User: The target is bacterial peptide methionine sulfoxide reductase MsrB.

Target sequence: MTDSASGYDLTPLTPEKVSELAAGLTAEERSVLLDHGTERPFCGTLLDNKKSGTYHCRLCDLPLFSSAAKFDSGTGWPSFFQPFDPAHIRYLEDSSLGMVRTEIRCPRCDSHLGHVFPDGPAPTGQRYCLNSIAMVFREQG

Starting minibinder: DYEDKMYDAYYLLANMLSFFEKFPKSKKIRKKLEEAIKLFEPYVNEEPIYKELYEKSKKALAEN

In silico complex, binder last:
């Protein structure tokens, strides 16, 4: 069992558990989370969300980002300057389309989330650029 | 499929433009933006916002 500093179980899900959770997703959600698809720009429901709360992985419900780290990048996808917990994001090299990017995934279920870039604002200089459809927003009461 | 490639090309271009605007003196980043523009060209006329991003990207290169 692997717990994060924020107290979440990070034990990777089995392929069988991932398949079970994925049965509840729409075809578009599966395309993005499991098949590395990219949601249509500016159509994501979370792009303009300004409510206070936490953005969770749609497949496994791990918290990924806080609203406190959200900013407007103008790209057409939601952007954050840091994760909820440093251990809640898995990083991979992505050389698709003939150029190198850093892909980000949920460490627990391995779902595709988007990419991270070093052009972000203070304090981190990082810009995490995510598909809205990969996340579920849970408002903080 | 065609739509997935189109959305990914837009995503790449939007992100490379953001990257270039932060580091406009980088020759490596400039080349990445140029490549992203070329990859996006087939889709420019699919939506008005695609043409807008394309023209903004070309303008950024010209001004730097």
């Amino acid at each position: 069992m692997t717990d994060s500093a924020s107290g979440y179980d990070l034990t990777p899900l089995t392929p069988e558990k991932v398949s079970e959770l994925a049965a509840g997703l729409t075809a578009e959600e599966r395309s993005v989370l499991l098949d590395h698809g990219t949601e249509r720009p500016f159509c994501g429901t979370l792009l303009d969300n300004k409510k206070s709360g936490t953005y969770h992985c749609r497949l496994c419900d791990l918290p990924l980002f806080s609203s406190a780290a959200k900013f407007d990048s103008g790209t057409g996808w939601p952007s954050f300057f840091q994760p909820f917990d440093p251990a809640h994001i898995r990083y991979l090299e992505d050389s698709s389309l003939g150029m190198v990017r850093t892909e980000i995934r949920c460490p627990r279920c391995d779902s595709h989330l988007g990419h991270v870039f070093p052009d972000g604002p203070a304090p981190t200089g990082q810009r995490y650029c995510l598909n809205s459809i990969a996340m579920v927003f849970r408002e903080q009461g | 499929d065609y739509e997935d490639k189109m959305y990914d090309a837009y995503y790449l271009l939007a992100n490379m433009l953001s990257f270039f605007e932060k580091f406009p003196k980088s020759k490596k980043i400039r080349k990445k933006l140029e490549e992203a523009i070329k990859l996006f060209e087939p889709y420019v006329n699919e939506e008005p916002i695609y043409k807008e991003l394309y023209e903004k990207s070309k303008k950024a290169l010209a001004e730097n």

Expert: All structures here are computed, so every effect on binding is a prediction rather than a measurement.

User: What do the binder replacements tyrosine 11 to phenylalanine and tyrosine 50 to tryptophan do in the first round?

Expert: Together they are predicted to impair binding, so the start remains the reference, the best design so far. Helix 1 loses a hydroxyl and helix 3 gains a larger ring, but neither design docks reliably enough to show why that matters.

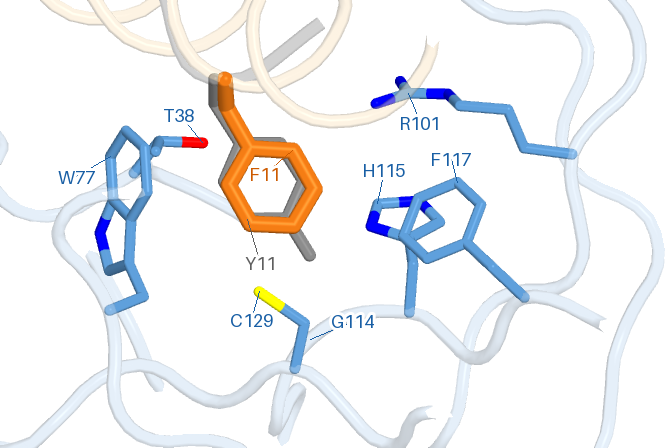
Tyrosine 11 to phenylalanine, old side chain gray and new orange, with target residues including Trp77, His115 and Cys129 in blue. Here and below, any dashes link polar atoms that lie close in one sampled model; only those that persist from model to model count as bonds in the text.

User: And lysine 32 to glutamine, in helix 2?

Expert: This is predicted to be neutral and is not kept. With or without that positive charge, the binder's placement is uncertain.

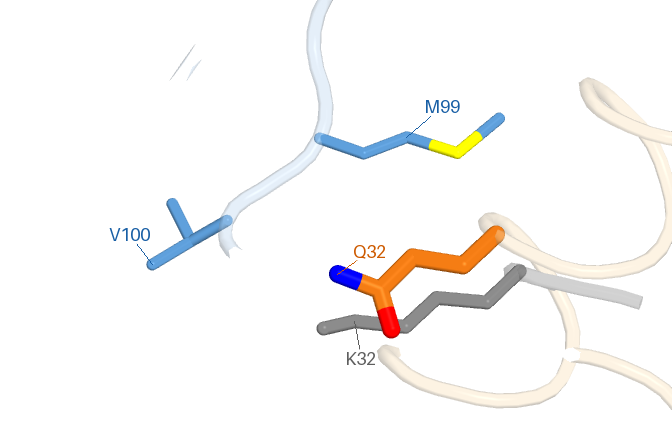
Lysine 32 to glutamine, with target Met99 and Val100.

User: What about lysine 22 to tyrosine, in helix 1?

Expert: Predicted affinity falls, so lysine stays. A ring replaces a flexible, charged chain, but there are no trustworthy contacts to interpret.

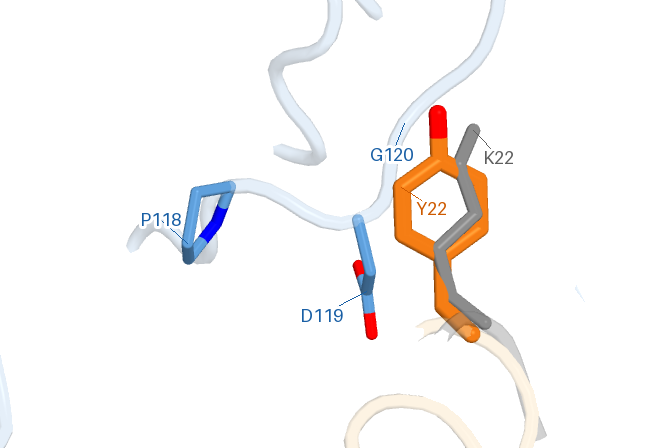
Lysine 22 to tyrosine, with target Pro118, Asp119 and Gly120.

User: Tyrosine 7 to glutamine plus serine 18 to asparagine?

Expert: The pair is predicted to be deleterious and is dropped. Both put amides on helix 1, docking remains unresolved, and neither can be blamed individually.

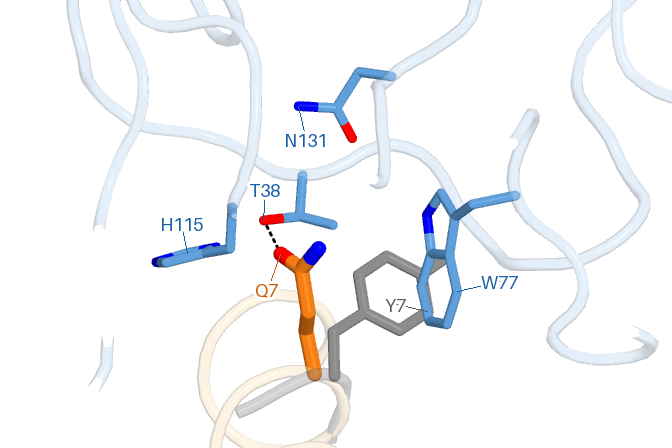
Tyrosine 7 to glutamine, the old binder overlaid on the new pose, with target Thr38, Trp77, His115 and Asn131.

User: How does asparagine 15 to tyrosine fare?

Expert: It is predicted to impair binding, leaving the reference unchanged. Without a dependable pose, the cost of this extra bulk on helix 1 goes unexplained.

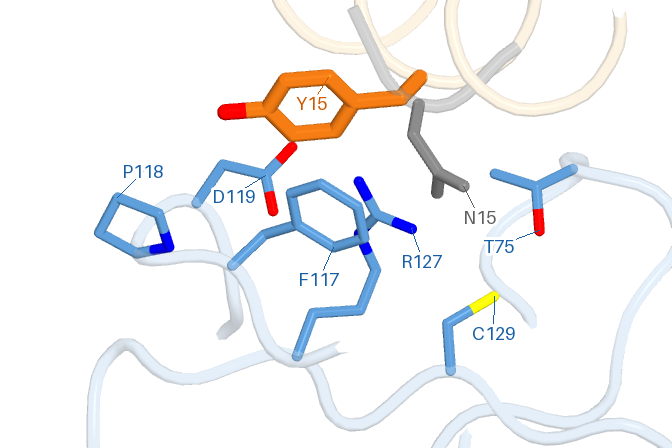
Asparagine 15 to tyrosine, with target residues including Phe117 and Arg127.

User: And serine 18 to tyrosine?

Expert: Predicted affinity rises sharply, making this the reference. The binder now docks confidently, with Tyr18 on helix 1 lying against target Ser73, Thr75, Asp119 and Arg127. Its ring probably fills space that serine cannot reach, while its hydroxyl suits the polar surroundings.

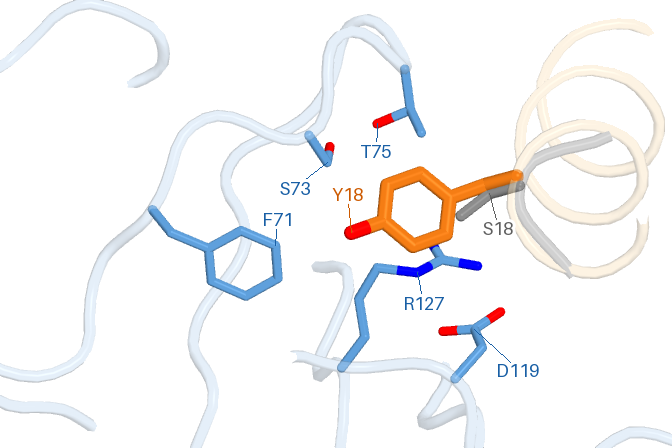
Serine 18 to tyrosine, with target Phe71, Ser73, Thr75, Asp119 and Arg127.

User: What about its neighbor, phenylalanine 19 to alanine?

Expert: The replacement is predicted to be beneficial and carries forward. Phenylalanine touches target Pro118 and Asp119, whereas alanine meets only Asp119. A small side chain may let the helix sit more comfortably against this acidic loop.

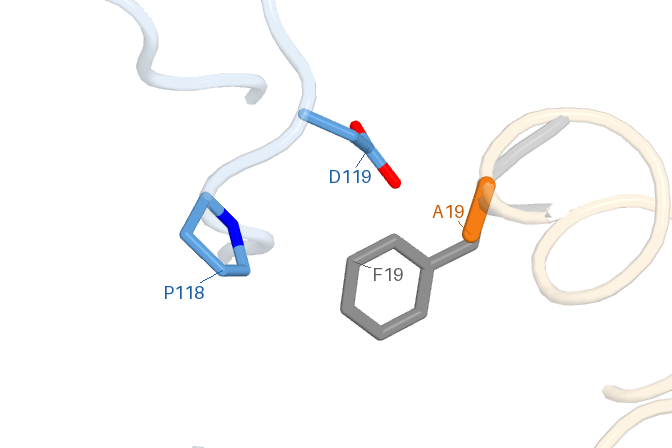
Phenylalanine 19 to alanine, with target Pro118 and Asp119.

User: What happens with tyrosine 11 to isoleucine?

Expert: Predicted affinity falls steeply, so tyrosine stays. In the reference it nestles against target Thr38, Trp77, His115 and Cys129, hydrogen bonding to the His115 side chain and the backbones of His115 and Cys129. With isoleucine, docking becomes uncertain, plausibly because this shorter, nonpolar side chain cannot replace that anchor.

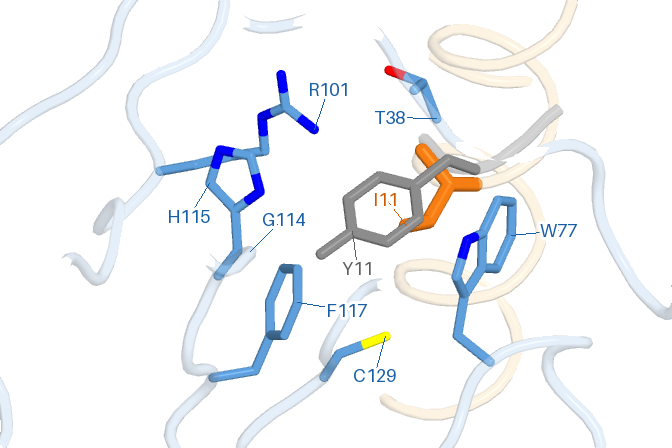
Tyrosine 11 to isoleucine, with target residues including Thr38, Trp77, His115 and Cys129.

User: And tyrosine 10 to valine, also in helix 1?

Expert: This round is predicted to be neutral, and the reference stands. Valine retains contact with target Pro41 and Trp77 but loses Phe42, suggesting that contact contributes little.

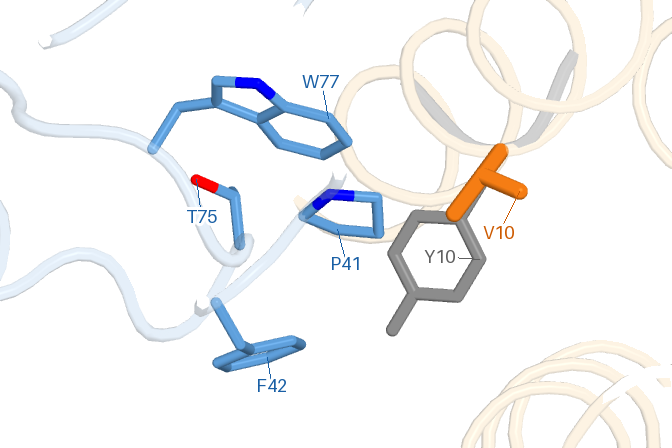
Tyrosine 10 to valine, with target Pro41, Phe42, Thr75 and Trp77.

User: Suppose lysine 32 to glutamine comes with glutamate 35 to histidine?

Expert: These helix 2 replacements are predicted to improve binding, and both enter the reference. Binder Gln32 still touches target Met99 but loses lysine's hydrogen bond to the Val100 backbone. Where glutamate only grazes target Gly98 and Met99, histidine rests against them and hydrogen bonds to the Leu97 backbone. Binder Leu39 also gains contact with target Leu97. This hints at a role for histidine, but glutamine's earlier neutral result comes from a different reference, so the credit stays with the pair.

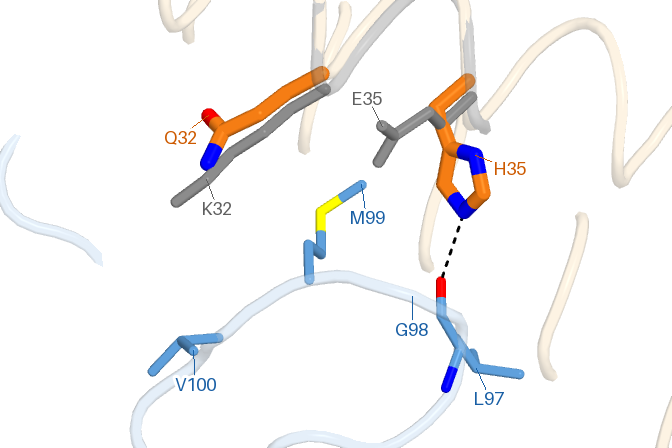
Glutamate 35 to histidine and lysine 32 to glutamine, with target Leu97, Gly98, Met99 and Val100.

User: What does lysine 22 to arginine do?

Expert: Predicted affinity holds steady, and lysine is retained. Arginine preserves the charge and the hydrogen bonds to the target backbone at Asp119 and Gly120, though not the packing against Asp119.

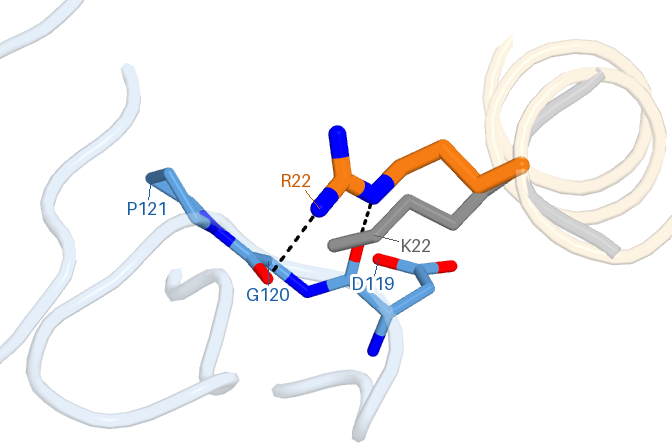
Lysine 22 to arginine, with target Asp119, Gly120 and Pro121.

User: How about tyrosine 10 to alanine?

Expert: It is predicted to be neutral and is not adopted. Alanine loses target Phe42 and only brushes Pro41 and Trp77. Binder Tyr50 now reaches target Pro41, which may compensate.

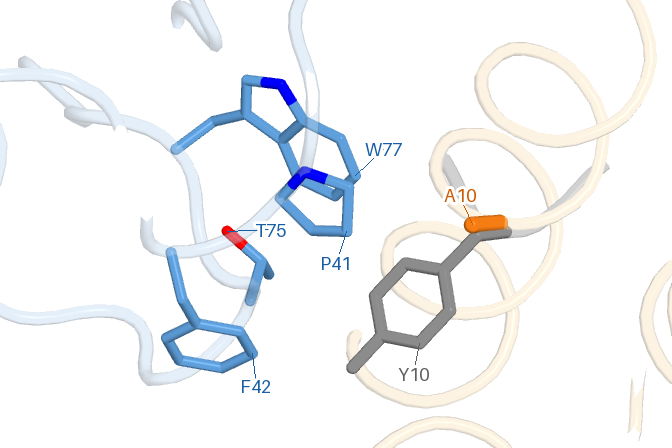
Tyrosine 10 to alanine, with target Pro41, Phe42, Thr75 and Trp77.

User: And tyrosine 18 to glutamate?

Expert: That is predicted to be deleterious, so tyrosine remains. Glutamate keeps target Ser73 and Arg127 but loses Thr75 and Asp119, although the backbone of binder Ala19 gains a hydrogen bond to that aspartate. Likely costs are the missing ring and a negative charge near another.

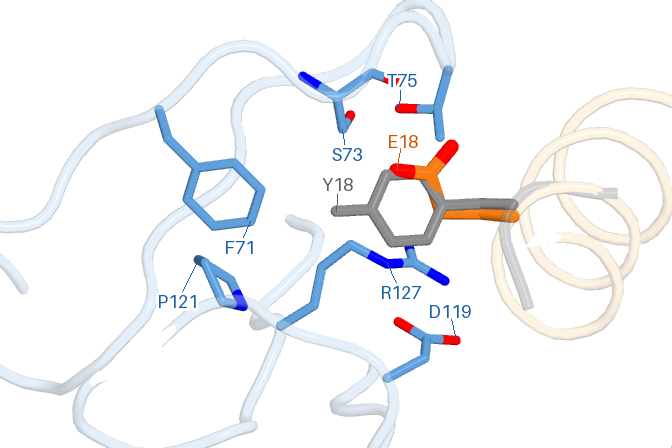
Tyrosine 18 to glutamate, with target residues including Ser73, Thr75, Asp119 and Arg127.

User: Methionine 16 to valine, in helix 1?

Expert: Predicted binding is about the same, and the reference holds. The shorter valine touches target Met99 but no longer Phe117, so that extra reach seems dispensable.

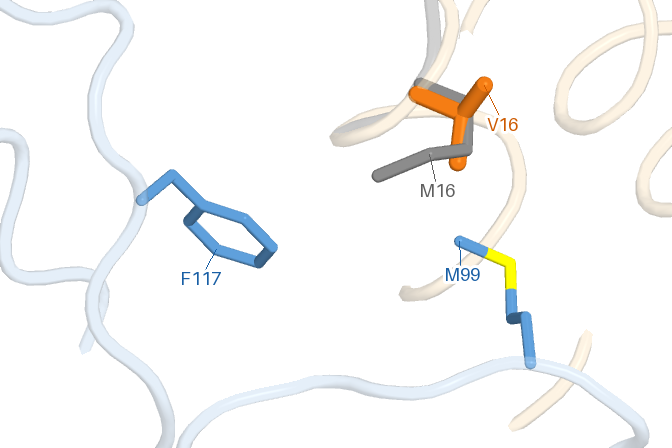
Methionine 16 to valine, with target Met99 and Phe117.

User: What about phenylalanine 23 to tyrosine, in the loop after helix 1?

Expert: The added hydroxyl is predicted to be neutral and is left out. Either ring leans on target Asp119, and no new hydrogen bond appears.

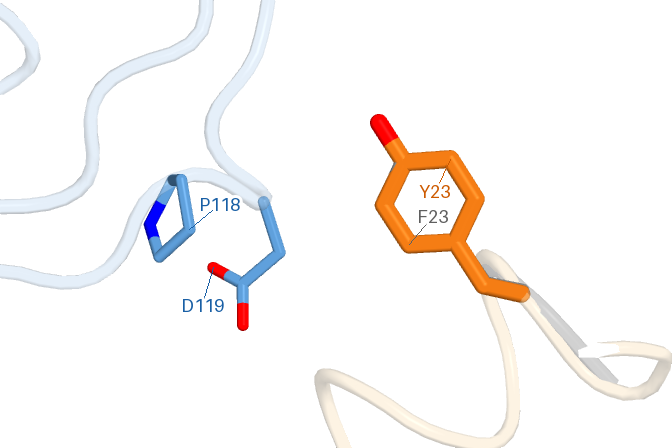
Phenylalanine 23 to tyrosine, with target Pro118 and Asp119.

User: How does asparagine 15 to aspartate fare?

Expert: Predicted affinity falls, so asparagine stays. Aspartate keeps the contact with target Phe117 and the bond from its own backbone to Arg127. A salt bridge replaces the side-chain hydrogen bond to Arg127, and it adds packing against target Arg127 and Trp77, plus a hydrogen bond to Trp77.

However, binder Tyr11 loses its hydrogen bonds to target His115, instead touching Pro41 and bonding to the Glu39 and Gly76 backbones. Binder Tyr10 also loses target Trp77. Disturbing the anchor may outweigh the local gains.

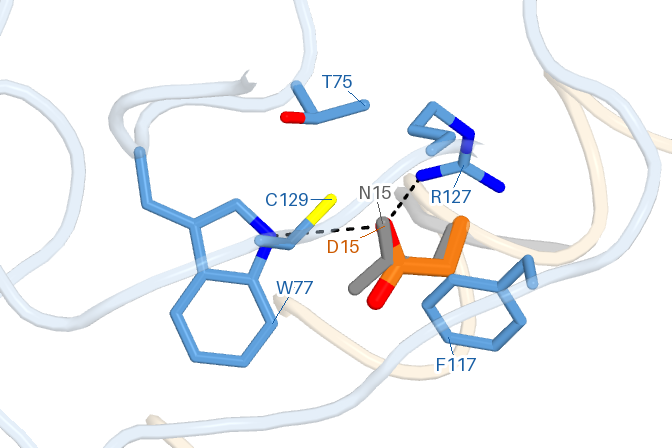
Asparagine 15 to aspartate, with target residues including Trp77, Phe117 and Arg127.

User: And lysine 22 to threonine?

Expert: This is predicted to be neutral, leaving the reference in place. Threonine touches target Asp119 without lysine's hydrogen bonds to that loop's backbone, and binder Ala19 loses its contact with the aspartate. These interactions appear to matter little.

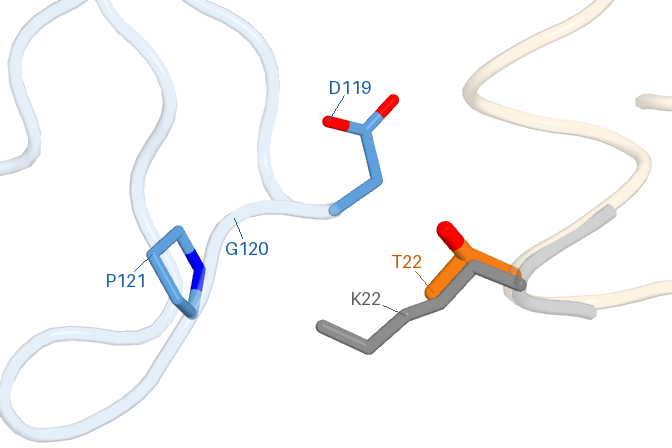
Lysine 22 to threonine, with target Asp119, Gly120 and Pro121.

User: Which design is best overall?

Expert: It combines serine 18 to tyrosine, phenylalanine 19 to alanine, lysine 32 to glutamine and glutamate 35 to histidine. It has a confidently modeled interface and is predicted to bind far better than the start.

Final sequence: DYEDKMYDAYYLLANMLYAFEKFPKSKKIRKQLEHAIKLFEPYVNEEPIYKELYEKSKKALAEN

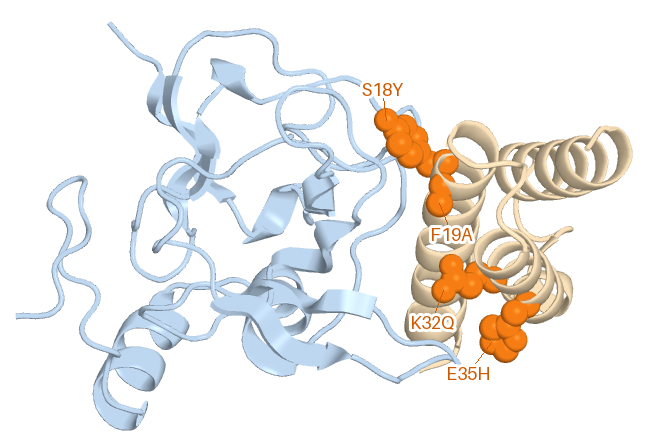
The final complex, target pale blue and binder pale orange, with side chains that differ from the start as orange spheres.

User: What does this target want from a binder?

Expert: The predictions favor two tyrosines on helix 1: Tyr11, hydrogen bonded to target His115 and Cys129, and Tyr18, spanning target Ser73, Thr75, Asp119 and Arg127. They also favor uncharged Asn15 against target Phe117 and Arg127, small Ala19 beside target Asp119, and the helix 2 pair Gln32 and His35 along the target's Leu97 to Met99 loop.

Binder positions 10, 16, 22 and 23 look more tolerant, although tyrosine at 22 is disfavored in the starting design. The predictions argue against isoleucine at 11, serine or glutamate at 18, phenylalanine at 19, and tyrosine or aspartate at 15, even though aspartate offers a salt bridge.